Reading the interface of a minibinder for a CheX-like protein

The starting design is an 89-residue helical minibinder that lays its second and third helices against a chemotaxis phosphatase CheX-like protein from Actinomycetes.

Target: MSEHLLEATTQDGACTLSAAELLPEESVRAVAEEIWLSFIGEEEFLIPLDGEAPANPFSAWVGIDGPWRGRVVITCDESVAQDLTRCLLGEETVGELSQDDVEDGFGELANVVGGGLKALLPEASRLTLPLVGANPPAHGEDMFVIQSIWRGQSVDIVISSVPLQY

Starting design: GLEDIARRAERYAREGEARGDTAAEPVALRLLEVQKRVAALPSGDRPEADKFRRLLDFHRKRAAKLERPEDRRRAETVIDELEREVDAN

Modelled complex:
């Protein structure tokens, strides 16, 4: 019996566990590392180190909607989002990608990460469509950050609950 | 046509969600969104069409990792149809 198979819901169906209790850091890092290996590249590593804050923060995010309602936000510099997009889509263009291209690639990365994370949850959930932009929604109070470095630059994955509406 | 592709992708997403299938449902949802983008693709825009071919190639890699053969076939069929629509542009 795994200690990670905790009951996540109350009698009313509302989840009482924090984001970190549902999605422990070690598990989130393992999912992200597998995603980098599978979709970014076999020699493209996420290093578990604190990076410098990005000069031009840019984010991609998805919601997880089920007994636990949460949000997963990936934040990095705009130039890093372009590089991630190039890796995902196999684009070899050296100039700036269009905003539509970055939304496609960086948004798809958020969707893949979100999918891997929802697989760790004890009950079925849905992902929302990915969104990309400079102004992600505010994090829930239980937020935690998985800090990493890719190609020498920060890539942060921020996970939090979203409060239920009455 | 493209509307039929959209209905099938939506159905695949709902069926994956109902099974708790954490890999198939996200792929189906993204293919539905790609279908909307293909439907809006300007006629004769070759650079834009090439970008959609690359996006579909990414989703093909993702679909290939789906555990259930039926899910792989369903996703691959949608992708093939979308590629034909892009190629016909």
């Amino acid at each position: 019996m795994s200690e990670h198979l905790l009951e996540a819901t109350t009698q009313d169906g509302a989840c009482t566990l924090s984001a970190a209790e549902l999605l422990p850091e070690e598990s989130v890092r393992a999912v992200a590392e597998e995603i980098w290996l599978s979709f970014i590249g076999e020699e493209e590593f996420l290093i578990p180190l604190d990076g410098e804050a990005p000069a031009n923060p840019f984010s991609a995010w998805v919601g997880i909607d089920g007994p636990w309602r949460g949000r997963v936000v990936i934040t990095c510099d705009e130039s890093v989002a372009q590089d991630l997009t190039r890796c995902l889509l196999g684009e070899e263009t050296v100039g700036e990608l269009s905003q539509d291209d970055v939304e496609d690639g960086f948004g798809e990365l958020a969707n893949v990460v979100g999918g891997g994370l929802k697989a760790l949850l004890p009950e079925a959930s849905r992902l929302t469509l990915p969104l990309v932009g400079a102004n992600p929604p505010a994090h829930g109070e239980d937020m935690f950050v998985i800090q990493s470095i890719w190609r020498g630059q920060s890539v942060d994955i921020v996970i939090s609950s979203v409060p239920l509406q009455y | 046509g493209l509307e039929d592709i959209a209905r099938r992708a939506e159905r695949y997403a709902r069926e994956g969600e109902a099974r708790g299938d954490t890999a198939a449902e996200p792929v189906a949802l993204r293919l539905l969104e790609v279908q909307k983008r293909v439907a809006a693709l300007p006629s004769g825009d070759r650079p834009e069409a090439d970008k959609f071919r690359r996006l579909l190639d990414f989703h093909r890699k993702r679909a290939a990792k789906l555990e259930r053969p039926e899910d792989r076939r369903r996703a691959e069929t949608v992708i093939d149809e979308l590629e034909r629509e892009v190629d016909a542009n």

Binder helix 2 runs past target K118, A119 and the loop around L129, while helix 3 sets binder F58 against target F39, L88 and L89. Basic side chains from the two helices meet the target's acidic E91, D101, D104 and E108. All structures and binding effects here are computed, and none has been tested experimentally. Each trial alters the best binder so far, called the baseline.

1. The substitution is K to L at position 65, where lysine lies against target S38 and F39. Variant versus baseline: a large predicted advantage to the variant, which becomes the baseline. Leucine keeps the F39 contact, and binder E25 gains a salt bridge to target R126. A nonpolar side chain probably suits the aromatic ring better than a charged one.

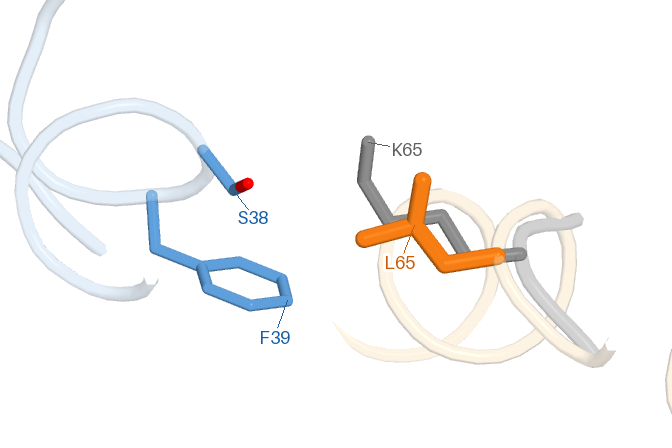
K to L at position 65, with the old side chain gray, the new one orange, and target S38 and F39 blue. These views use one predicted model apiece and draw its polar contacts as dashes; only those that persist from model to model count as bonds in the text.

2. Consider P to N at position 26, where proline touches target K118: probably tighter than the baseline, by prediction, and carried forward. Asparagine hydrogen-bonds to target N111, and binder T22 gains contacts with target G115 and K118, although the bridge to R126 goes. The new bond may help, as may removing proline from a helix.

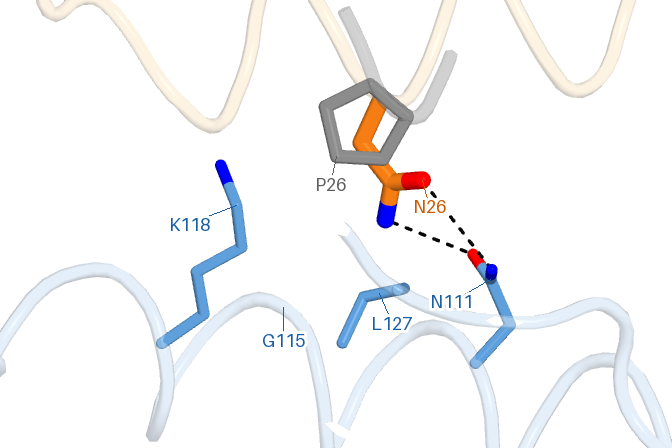
P to N at position 26, with target N111, G115, K118 and L127.

3. R to N at position 37, where arginine forms a salt bridge with target D104, greatly weakens predicted binding. Asparagine makes no lasting target contact, and binder E17 and T22 lose interactions too. It is probably too short to reach D104, and it has no charge to offer.

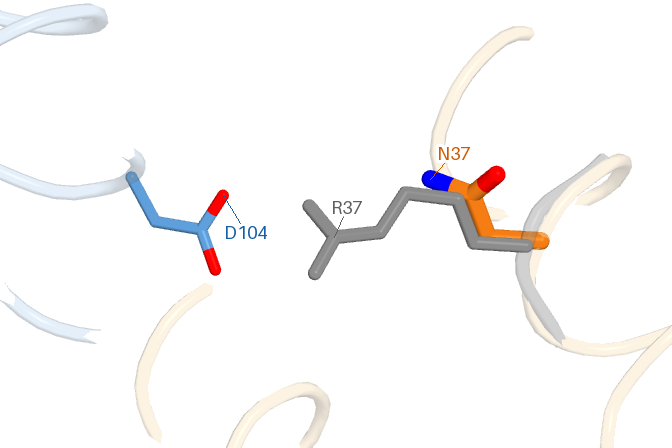
R to N at position 37, with target D104.

4. This trial combines T to S at position 22, N to V at 26 and R to H at 37. The threonine touches target G115, K118 and A119, the asparagine N111, and the arginine D104. Against the baseline, the variant is at a large predicted disadvantage. No reliable placement emerges, so blaming lost polar interactions is only an inference.

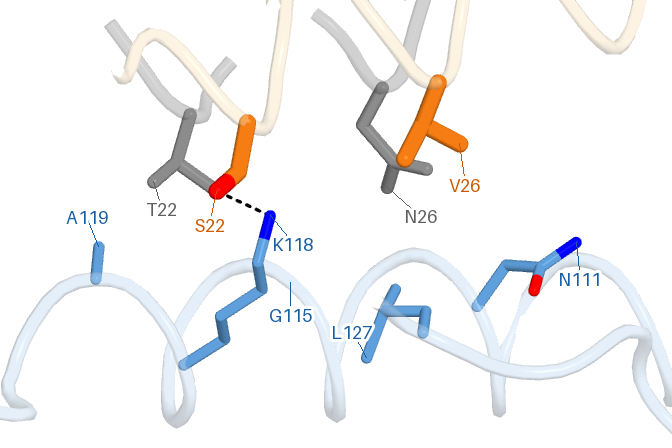
T to S at position 22 and N to V at 26, with target N111, G115, K118 and A119.

5. Take R to P at position 30, L to P at 55 and K to L at 61. The arginine meets target E108, N111 and P130, the leucine E108, and the lysine F39. Binding is expected to be far looser than the baseline's. The variant cannot be positioned with confidence. Prolines plausibly disrupt both interface helices, though no substitution is isolated.

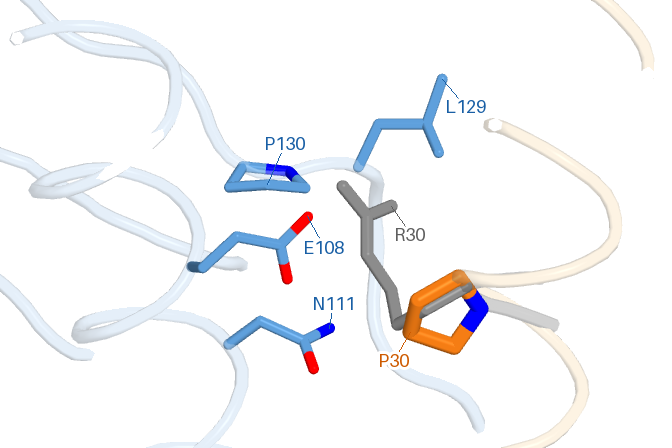
R to P at position 30, laid onto the earlier design's pose, with target E108, N111, L129 and P130.

6. Alone, T to S at position 22, where threonine touches target G115, K118 and A119, has essentially no effect on predicted binding. The baseline keeps threonine. Serine hydrogen-bonds to K118 and the G115 backbone and still touches A119, though binder N26 loses its bond to target N111. Either small hydroxyl side chain seems adequate.

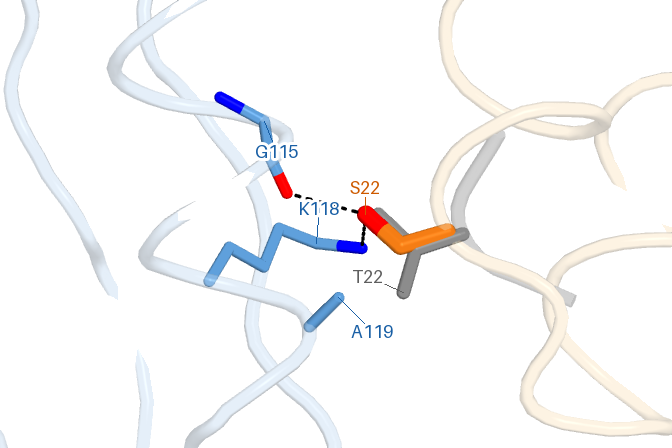
T to S at position 22, with target G115, K118 and A119.

7. T to D at position 22 comes with R to N at 37 and K to H at 51. The threonine sits by target K118, while the arginine and lysine pair with target D104 and D101. Variant versus baseline: predicted advantage to the baseline. The binder shifts, bringing its H51 against target L129 and P130 and leaving its D22 and N37 without stable partners. The lost salt bridges may have helped fix its orientation.

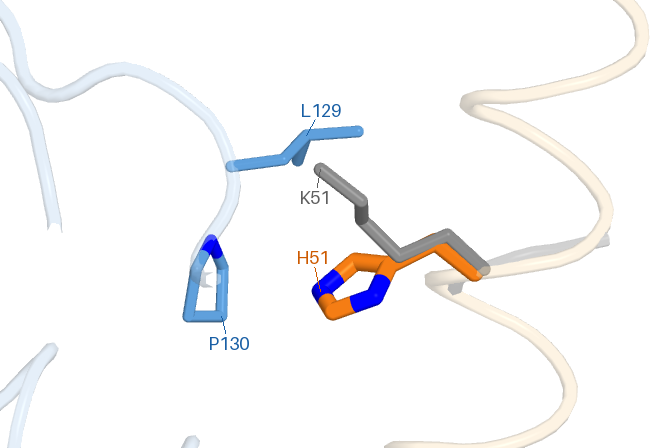
K to H at position 51, with the old binder laid onto the new pose beside target L129 and P130.

8. Now consider R to M at position 37, K to A at 51, K to R at 61 and R to K at 62. The first three old residues contact target D104, D101 and F39 respectively, and binder R62 meets target F39, E108, N111 and V112. The prediction is much looser binding. In an altered pose, M37 rests on target L129, A51 grazes it, R61 reaches target L89 and D101, and K62 meets target L88 and L89. These contacts apparently cannot replace the original network.

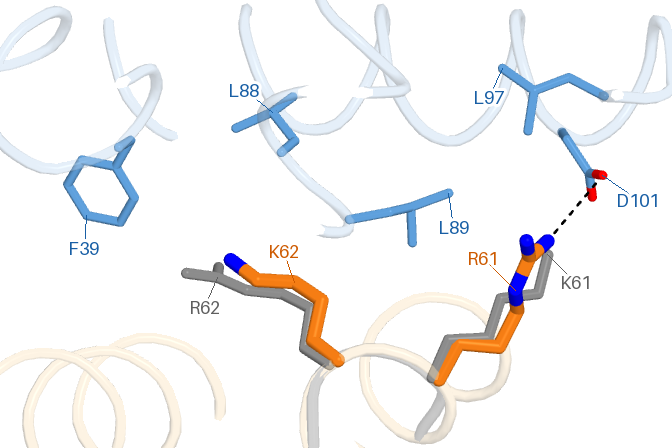
R to K at position 62 and K to R at 61, with the old binder laid onto the new pose beside target F39, L88, L89 and D101.

9. The substitutions are K to G at position 51, F to W at 58 and R to N at 62. The lysine pairs with target D101, and the other two both touch target F39, E108 and V112. Together the changes sharply weaken predicted binding. With no dependable pose, lost charge, a helix-loosening glycine and an oversized ring all remain possible causes.

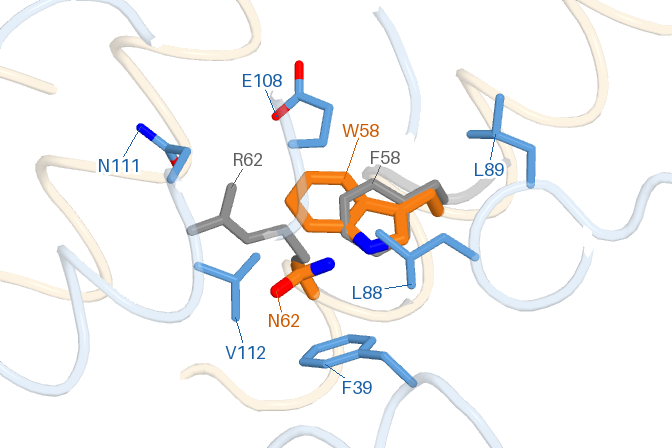
F to W at position 58 and R to N at 62, laid onto the earlier design's pose, with target F39, L88, E108 and V112.

10. This trial makes V to L at position 27, K to R at 51, P to A at 69 and V to I at 78. Only the lysine steadily contacts the target, at D101. Against the baseline, the predicted advantage goes to the variant, and all four substitutions carry forward. Arginine lies along target D100 and D101 and forms a salt bridge with D100. Its broad charged group may suit this acidic pair, but the other changes could contribute through the binder's fold.

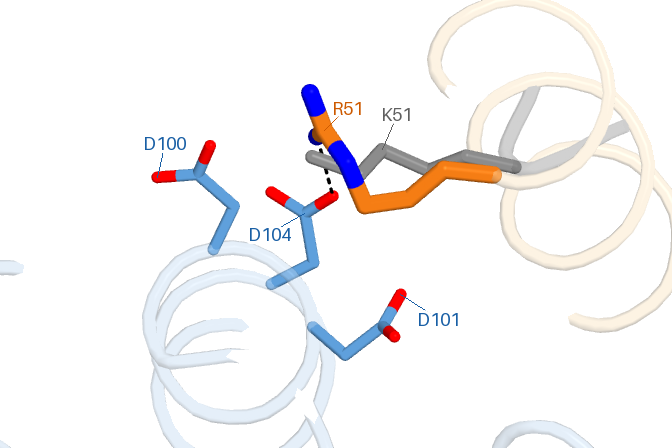
K to R at position 51, with target D100, D101 and D104.

11. Look at I to V at position 78, a helix 4 site without a regular target partner: probably indistinguishable from the baseline in modelled binding. Valine finds no partner either, and isoleucine stays. This suggests position 78 contributes little in trial 10.

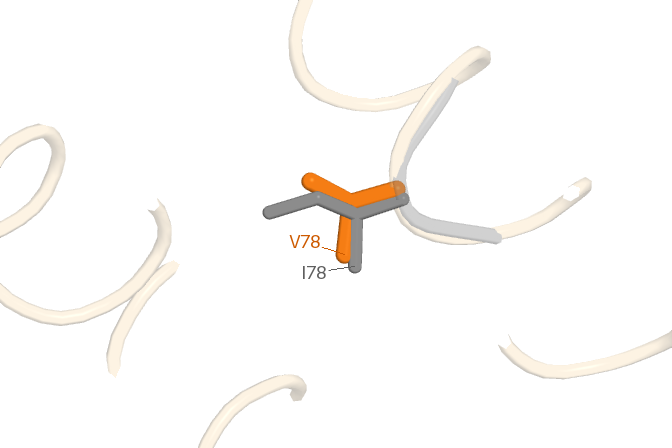
I to V at position 78, with no target residue near enough to draw.

12. Here the changes are T to S at position 22, N to T at 26, E to R at 48 and L to A at 55. The threonine touches target G115, K118 and A119, the asparagine bonds to N111, the glutamate sits near like-charged D100, and the leucine rests against D104 and E108. The set greatly weakens predicted binding and leaves the pose uncertain. Since serine alone is tolerated in trial 6, suspicion falls on the others.

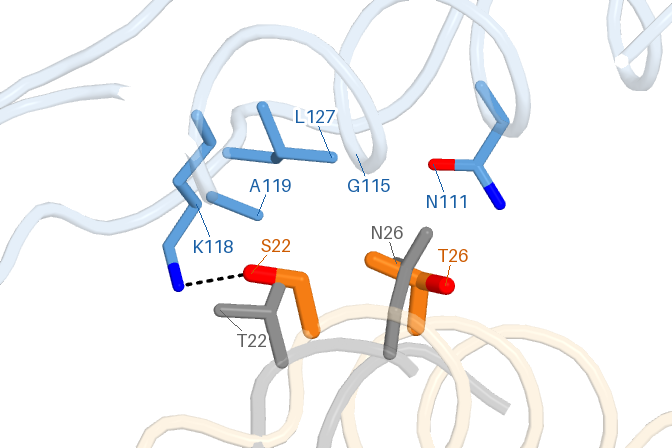
T to S at position 22 and N to T at 26, with target N111, G115, K118 and A119.

13. A to P at position 69 replaces an alanine with no sustained target contact. Variant versus baseline: a predicted tie, so alanine stays. Proline also lies outside the interface, leaving positions 27 and 51 as the likelier sources of the gain in trial 10.

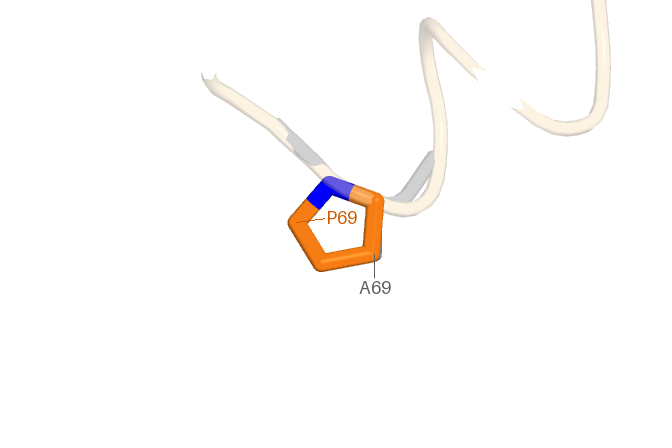
A to P at position 69, with no target residue near enough to draw.

14. Take R to H at position 37, E to D at 48, R to P at 51 and R to V at 54. The glutamate lies near target D100, and the arginines between them pair with target D104, D100, E91 and D101. Binding is computed to be far looser than the baseline's. No trustworthy pose results. Stripping positive charge and putting proline into helix 3 are both plausible causes.

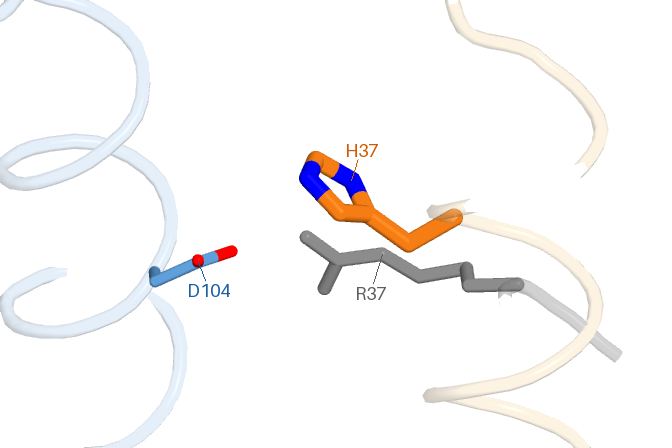
R to H at position 37, laid onto the earlier design's pose, with target D104.

15. R to E at position 30, where arginine pairs with target E108 and touches N111 and P130, severely weakens predicted binding. Glutamate hydrogen-bonds to N111 but brings negative charge close to E108, while binder N26 switches from target N111 to K118. Turning attraction into repulsion is the likely cost.

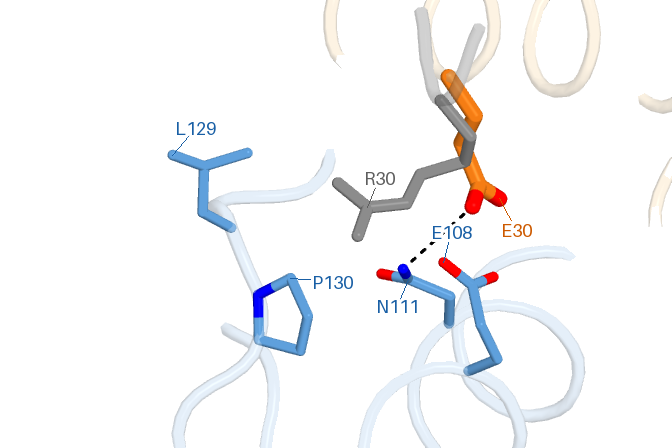
R to E at position 30, with target E108, N111, L129 and P130.

16. This trial combines F to L at position 52, R to K at 54 and I to V at 78. Only the arginine has steady target partners, E91 and D101. Against the baseline, the variant has the predicted advantage and is kept. Lysine retains the E91 bridge, binder F58 gains contact with target L89, and binder E48 no longer sits close to target D100. Position 78 is neutral alone, pointing to 52 or 54, but the contacts do not settle which.

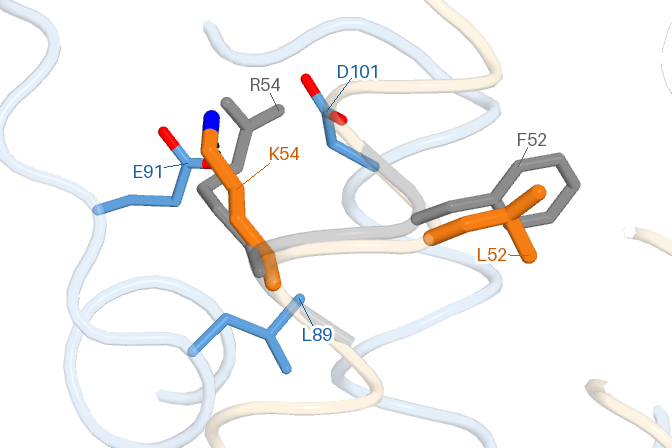
R to K at position 54 and F to L at 52, with target L89, E91 and D101.

The best design overall comes from trial 16. It differs from the start by N26, L27, R51, L52, K54, L65 and A69, and it is predicted to bind far better, with a confidently modelled interface.

Final design: GLEDIARRAERYAREGEARGDTAAENLALRLLEVQKRVAALPSGDRPEADRLRKLLDFHRKRAALLERAEDRRRAETVIDELEREVDAN

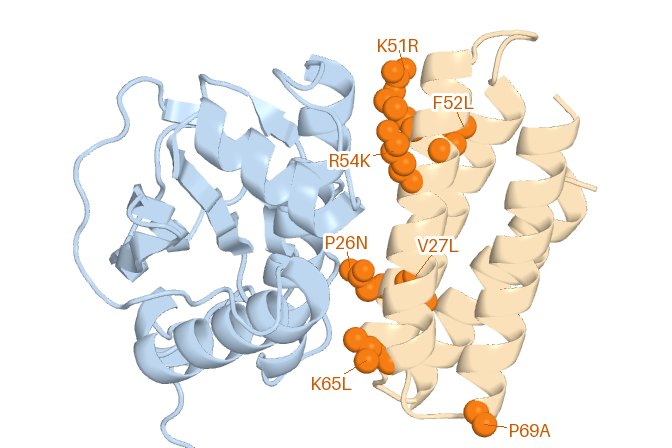
The final complex, with the target pale blue, the binder pale orange and side chains that differ from the start as orange spheres.

The predictions favor a binder that meets this target's acidic surface with long, positive side chains. Single substitutions make the clearest case for binder R30 against target E108 and binder R37 against target D104. Binder R51 and K54 extend the pattern to target D100 and E91.

Around target F39, the predictions favor nonpolar contact: leucine at binder position 65, alongside F58 and the long side chain of R62, although those two are never changed alone. Small polar residues suit the early part of helix 2, with asparagine at 26 for target N111 and threonine or serine at 22 near target K118. The changes to avoid are negative charge at 30, a short neutral side chain at 37 and, less certainly, proline in either interface helix or the loss of several salt bridges at once.